# Nanobody design against a PadR-family domain

Target, a PadR N-terminal domain-containing transcription regulator from Sphaerisporangium: MPGTYFLDHHDREVLAVLERGPLYGYLIMEALRLRAGEELDLPTGGLYPILRRLERLGYVRSAWVALDGRHRRTYELTEMGRQAHVR

Starting binder, a nanobody (VHH) of 119 residues: QVQLQESGGGLVQAGGSLRLSCAASGIILSKILSAWYRQTPGKQRERIAIILPNGITFYVDSVKGRFTISRDDAKNTMYLQMNSLIPEDTAVYYCNLKDIDGGPPEQFWGRGTQVTVSS

Computed backbone of the complex, before any changes:
């Protein structure tokens, strides 16, 4: 894909919590809360629109994983996402 | 059915080190949120270190740089390496496991291990 997209603060926070490997969405939210302390400020619609956008742009990919008889959607950085990750 | 076995506490001189262990059975640590807490008499239990399934860690300021949380997935055991100990670190240390999956969360506590830092 041509071009590089500018990542805002929330995008960068999501990339940071995935730096060590995949998490499912509930744990991503918990990690964001832990990074922000008690003043987490997400845009309208919360975490999942951010994840969907990052996936469409190629920074994140997701997969359904069967875990203990349940299906959960996990998210991880792509190589492009790892290269873009800066604190 | 979940069993937590803490070890590694004891008496240590200021400036010394200890390594705490929390061995778990009946729950897989690499799939849940794991944490260490501590409590001094008369105070509320304080969460001091957290490790997520993907290995990301968080620490409170009072232990940052001195304590390291880690996990050995093959042994299903969580650790807390405690360096540069000071008397203010004297407390009962607890391991805590939290299974969060979108339903009601389940939480499990160890029995605690005493750490005493002499001046």

Residues are numbered sequentially along each chain, with no antibody numbering scheme. The site combined helical residues of the target (V17, Y26, L27, E30, A31, R33, L34, R35), a loop running from R20 to Y24, and a charged stretch of strand and loop (L67, D68, R70, R72). All structures and outcomes here came from computational prediction, not from experiment.

In the starting model, the binder's CDR2 and adjacent residues covered the loop and a hydrophobic patch formed by the target's L23, L27, A31 and L34. In CDR3, I100 lay against the target's Y26 and E30, and D101 formed salt bridges with its R70 and R72. K31 in CDR1 paired with the target's D68. In each round, a script made substitutions in the best design so far, called the baseline.

## Round 1: N54D

With N54D in CDR2, predicted binding was much weaker, and the baseline stayed. N54 had hydrogen-bonded to the backbone of the target's V17 and G21 while resting against R20, G21 and L23. The variant could not be placed reliably on the target. Aspartate has nearly the same shape as asparagine, but its side chain is charged and cannot donate a hydrogen bond, probably a poor match for backbone carbonyls.

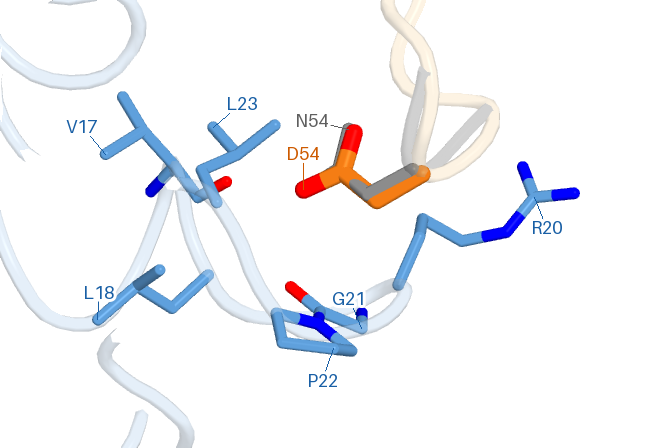
N54D beside the target's V17, G21 and L23, overlaid on the earlier pose, with the old side chain gray, the new one orange and target residues blue. The close-ups each come from a single predicted structure, whose polar contacts are dashed; the discussion ignores those that don't recur across predictions.

## Round 2: P53W

Replacing CDR2's P53 with tryptophan greatly reduced predicted binding, so the substitution was dropped. The proline had nestled against the target's L23 and L27, whereas the variant found no convincing position. Tryptophan is hydrophobic too, but its large rings may not have fitted, and losing proline may have loosened the loop.

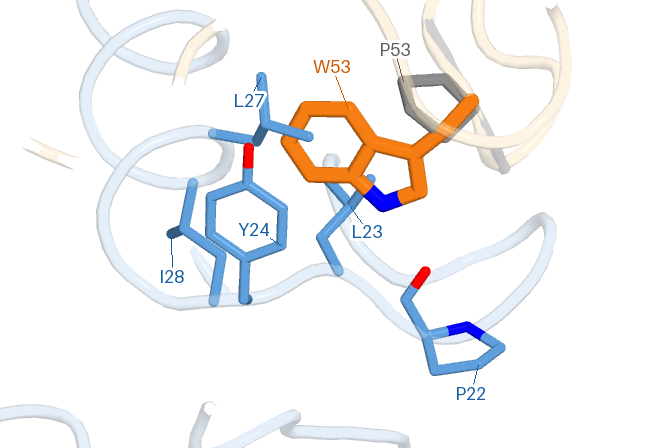
P53W near the target's L23, Y24 and L27, overlaid on the earlier pose.

## Round 3: N54G and I56V

The CDR2 pair N54G and I56V gave far weaker predicted binding and was not kept. Glycine removed the side chain that had reached the target's backbone at V17 and G21. Valine shortened the one that had lain against the target's E19 and R20. Both could have loosened the hold on this loop, but no dependable complex emerged and their effects could not be separated.

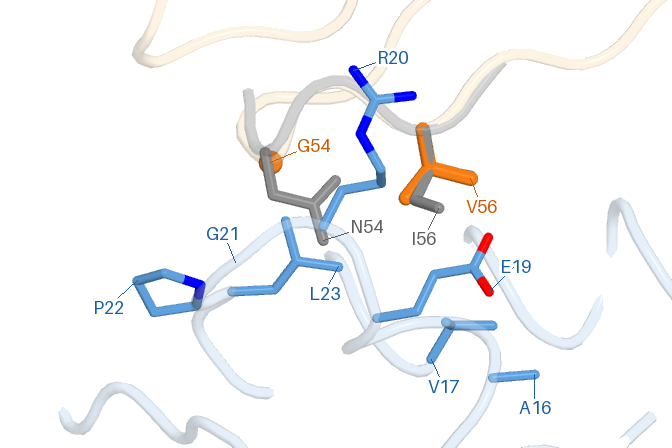
N54G and I56V along the target's V17 and E19 to L23, overlaid on the earlier pose.

## Round 4: I32V and P53E

Predicted binding fell sharply when I32V in CDR1 was combined with P53E, and the baseline was retained. I32 had made no consistent contact with the target, while P53 had touched its L23 and L27. The variant's placement was uncertain. A carboxylate between leucines seems the likelier problem, although I32 might have helped shape its own loop.

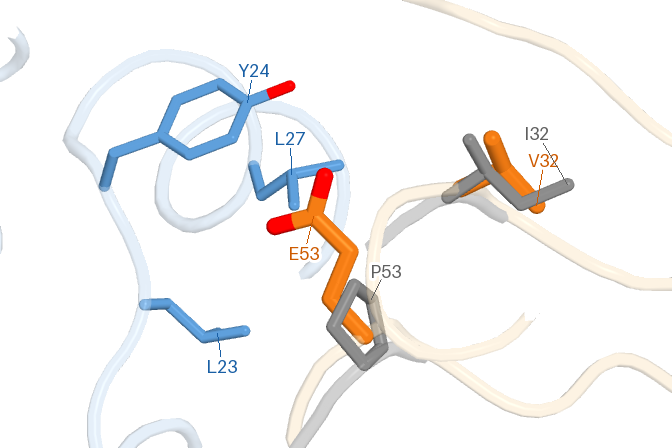
P53E and I32V with the target's L23, Y24 and L27, overlaid on the earlier pose.

## Round 5: L52S and P53T

L52S together with P53T left predicted binding much reduced, and neither went forward. L52 had covered the target's L23 and A31, next to P53 on L23 and L27. No reliable binding mode remained. Hydroxyl-bearing side chains at both positions probably offered too little nonpolar surface to this patch.

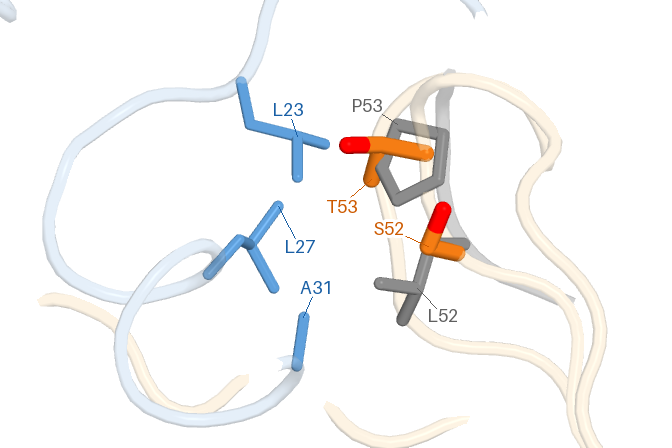
L52S and P53T facing the target's L23, L27 and A31, overlaid on the earlier pose.

## Round 6: N54D and D101R

Pairing N54D with D101R in CDR3 made predicted binding far weaker, so the baseline stood. D101R put a positive charge where aspartate had paired with the target's R70 and R72, which would be expected to repel them. However, N54D alone had already left the complex without a credible pose, as happened again here, so this round said little about position 101.

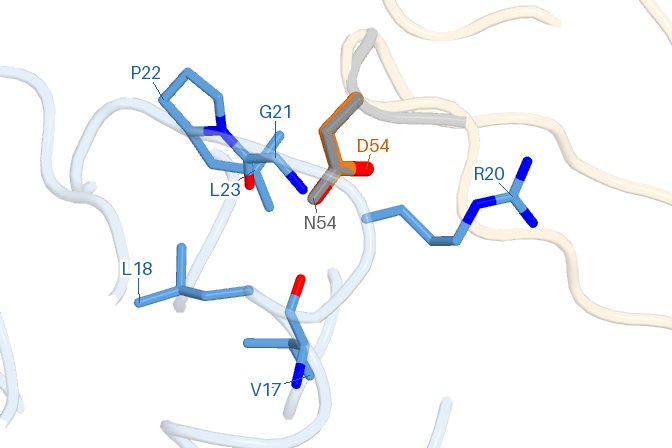
N54D near the target's V17, G21 and L23, overlaid on the earlier pose.

## Round 7: K31S and P53F

For K31S with P53F, predicted binding was greatly reduced, and both were discarded. The binder's K31 had leaned on the target's L67 and formed a salt bridge with D68, which serine cannot do. Phenylalanine put a bulky ring where proline had met the target's L23 and L27. The variant did not dock convincingly. This echoed P53W, though the lost charge pair may also have contributed.

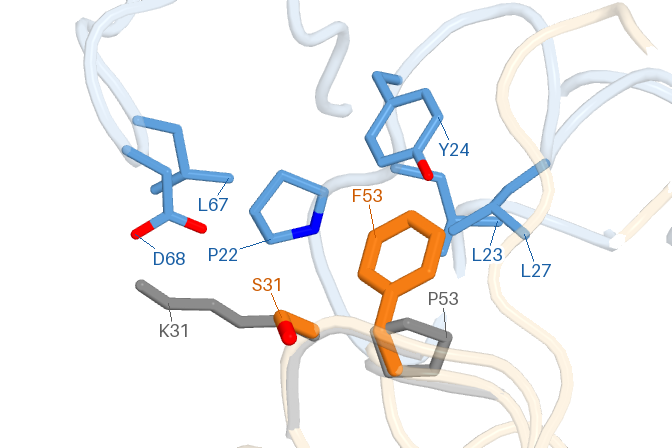
P53F and K31S with the target's L23, L27, L67 and D68, overlaid on the earlier pose.

## Round 8: L52V and F58E

The combination of L52V and F58E was predicted to bind much more weakly and was set aside. L52 had contacted the target's L23 and A31, and F58 had spread over its A31, L34 and R35. The new complex had no trustworthy arrangement. Valine was a modest trim, whereas glutamate replaced an aromatic ring with a charge. Despite the nearby R35, that was plausibly the more disruptive change on a largely nonpolar surface.

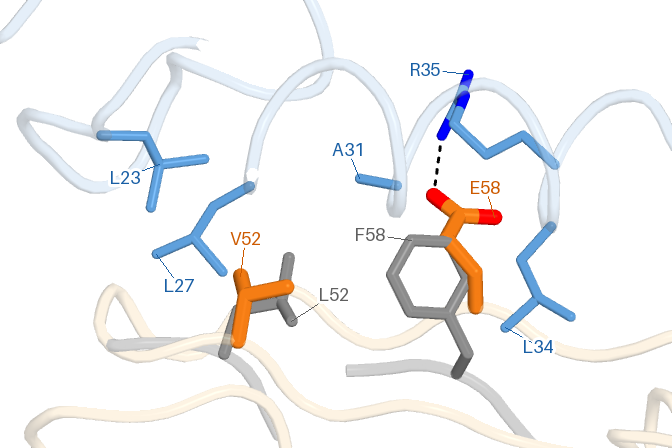
F58E and L52V with the target's L23, L27, A31, L34 and R35.

## Round 9: N54H and I56V

Predicted binding was far weaker with N54H and I56V, leaving the starting design as the baseline. Histidine can donate hydrogen bonds, but its ring may not have suited the place where asparagine met the target's V17 and G21. Valine again shortened the side chain beside the target's E19 and R20. With no well-defined complex, either could have been responsible.

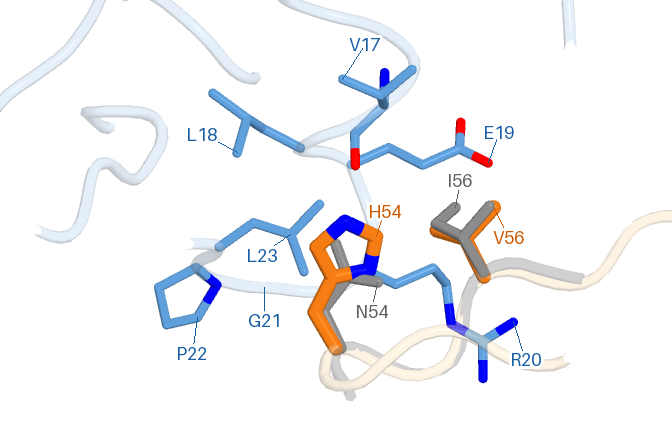
N54H and I56V beside the target's V17 and E19 to L23, overlaid on the earlier pose.

## Round 10: S34G and D101N

S34G in CDR1 and D101N in CDR3 improved predicted binding, and this variant became the baseline. The binder's position 34 had no lasting target contact before or after. Position 101 gave up its salt bridges to the target's R70 and R72, making a backbone hydrogen bond to R70 instead.

The binder also shifted on the target. Its framework residue R47 gained a salt bridge with the target's E30 and contact with L34, and its I50 reached E30. Meanwhile the binder's K31 left the target's L67, L52 left A31, and N54 lost its hydrogen bond to V17. The new contacts on the helix may have outweighed these losses, but neither substitution could be credited alone.

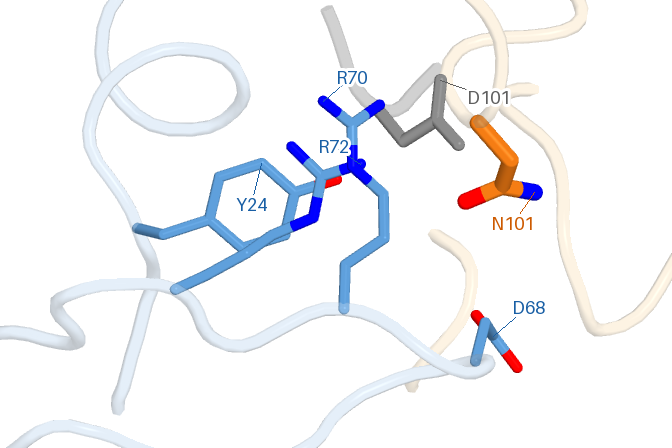
D101N with the target's Y24, D68, R70 and R72.

## Round 11: I56V and G102W

Adding I56V and G102W sharply reduced predicted binding, and the round 10 design remained the baseline. I56 had rested on the target's R20 and G21, and the backbone of G102 in CDR3 had hydrogen-bonded to its R70. The variant lacked a believable pose. Tryptophan may have crowded the CDR3 contact, but I56V had now appeared in several weakened variants, never alone, and was also suspect.

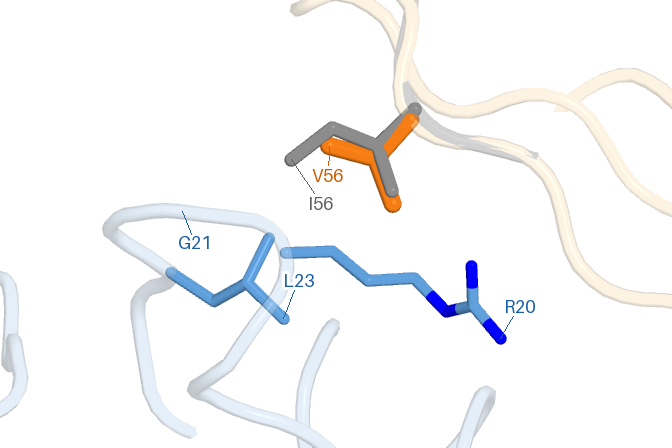
I56V near the target's R20, G21 and L23, overlaid on the earlier pose.

## Round 12: L52V

On its own, L52V gave stronger predicted binding and was carried forward. Leucine had touched the target's L23 and L27, and valine kept only L27. However, the binder's I56 and F58 now reached L23, and its N101 gained a hydrogen bond to the target's R72. The shorter, still hydrophobic side chain may have let its neighbours settle closer. This also pointed toward F58E as the problem in round 8, although the baseline had changed since then.

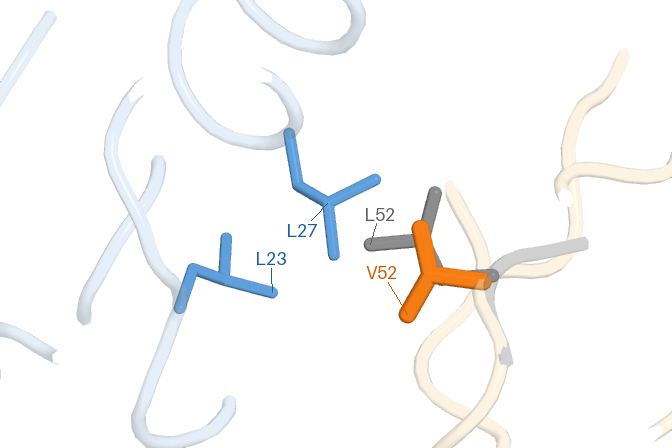
L52V beside the target's L23 and L27.

## Round 13: Q107E

Predicted binding was essentially unchanged by Q107E in CDR3, and the substitution was not adopted. Neither glutamine nor glutamate made steady contact with the target, so the added charge apparently had little to act on.

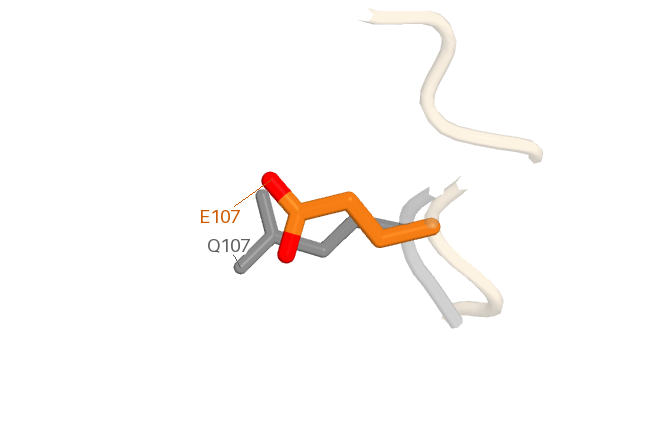
Q107E, with no target residue close enough to be drawn.

## Round 14: N54S and G102K

With N54S and G102K, predicted binding improved, giving a new baseline. N54 had by then been hydrogen-bonding to the backbone of the target's P22, whereas serine made no persistent contact. Position 102 only grazed the target's R70, as glycine or lysine. Elsewhere, the binder's V52 gained the target's L23 and its P105 gained Y26, while P53 lost L27 and N101 lost its backbone bond to R70.

The substituted residues' own contacts did not explain the gain, which may have come from repacking around them. Asparagine at 54 was evidently dispensable in this pose, so the earlier losses did not reflect a fixed need for it.

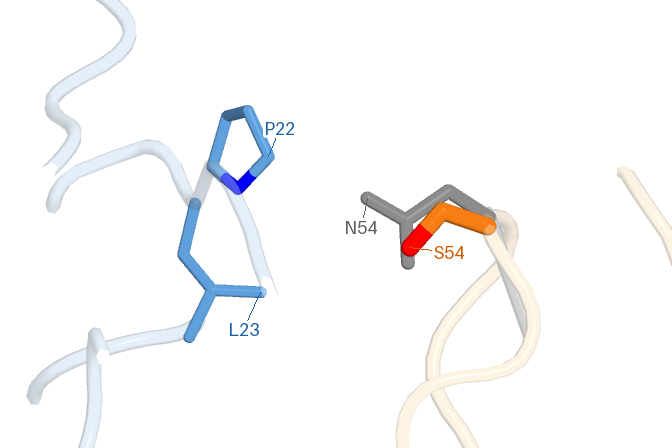
N54S near the target's P22 and L23.

## Round 15: K31R

K31R in CDR1 left predicted binding about the same, so lysine was retained. Both side chains lay against the target's D68 and formed a salt bridge with it. Either long, positive residue appeared to serve.

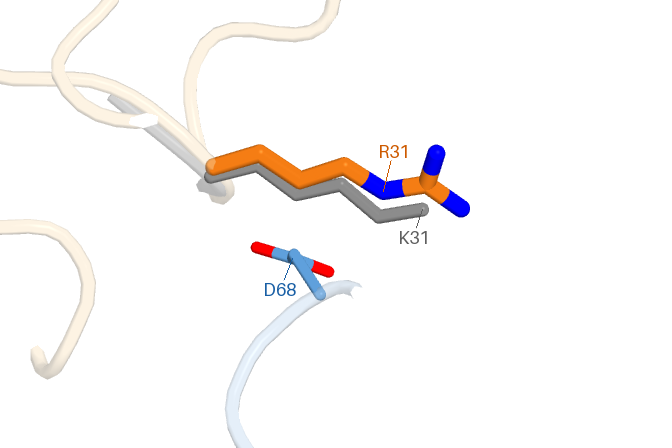
K31R with the target's D68.

## Round 16: F58L and I100V

Together, F58L and I100V made predicted binding much weaker, and the baseline was kept. Leucine at 58 still touched the target's V17 and A31 but no longer reached L23. Valine at 100 preserved both the contact with the target's Y26 and the backbone hydrogen bond to R72. The binder's I50 lost the target's E30, while R47 gained a hydrogen bond to that residue's backbone. Poorer coverage of L23 was a plausible cause, though the contact changes were modest for so large a drop and neither substitution was tested alone.

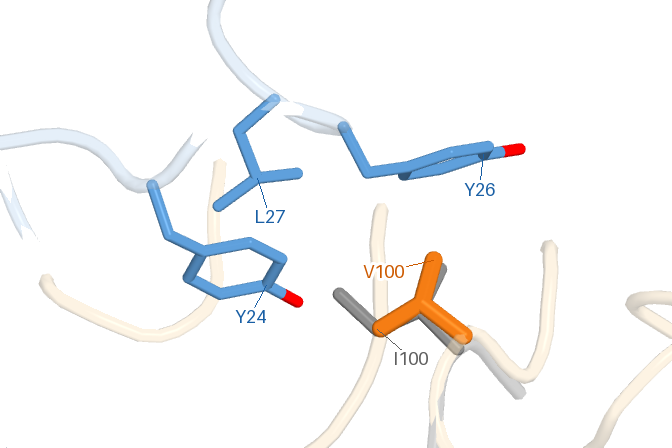
I100V near the target's Y24, Y26 and L27.

## The final design

The best design was the round 14 variant, carrying S34G, L52V, N54S, D101N and G102K. Its predicted binding was far stronger than that of the start, and its interface was modelled with confidence.

Final sequence: QVQLQESGGGLVQAGGSLRLSCAASGIILSKILGAWYRQTPGKQRERIAIIVPSGITFYVDSVKGRFTISRDDAKNTMYLQMNSLIPEDTAVYYCNLKDINKGPPEQFWGRGTQVTVSS

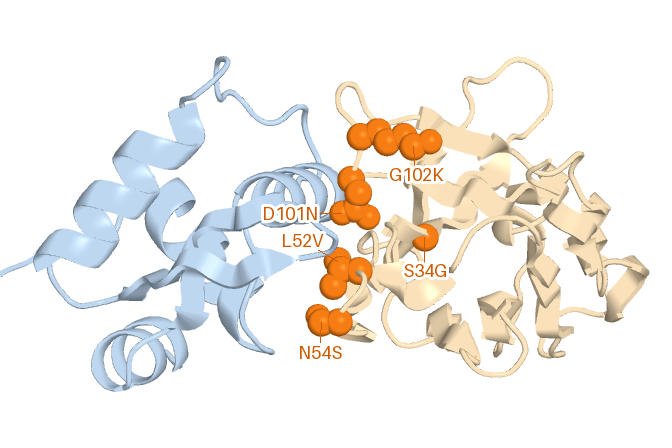
The whole final complex, with the target pale blue, the binder pale orange and side chains that differ from the start as orange spheres.

## What the target wants

The predictions favored hydrophobic coverage of the target's helix and neighbouring loop. The binder's V52 covered L23 and L27, F58 spanned V17, L23 and A31, I50 and V60 met L34, and I56 lay along R20 and G21. A compact nonpolar side chain suited position 52, and the best design kept proline at 53, isoleucine at 56 and an aromatic ring at 58. In CDR3, nonpolar I100 and P105 rested on the target's Y26, with the backbone of I100 bonded to R72.

Around this core, the models favored positive partners for the target's acids: R47 and K98 for E30, which the binder's L33 and I50 also touched, and lysine or arginine at 31 for D68. An acid at binder position 101 was not required. The binder's K64 sat near the target's R35, a possible repulsion that went untested.

The predictions argued most directly against tryptophan at 53 and aspartate at 54, both tested in the starting design. Paired substitutions suggested, less firmly, avoiding polar or charged residues at 52, 53 and 58, smaller side chains at 56, 58 and 100, and tryptophan at 102.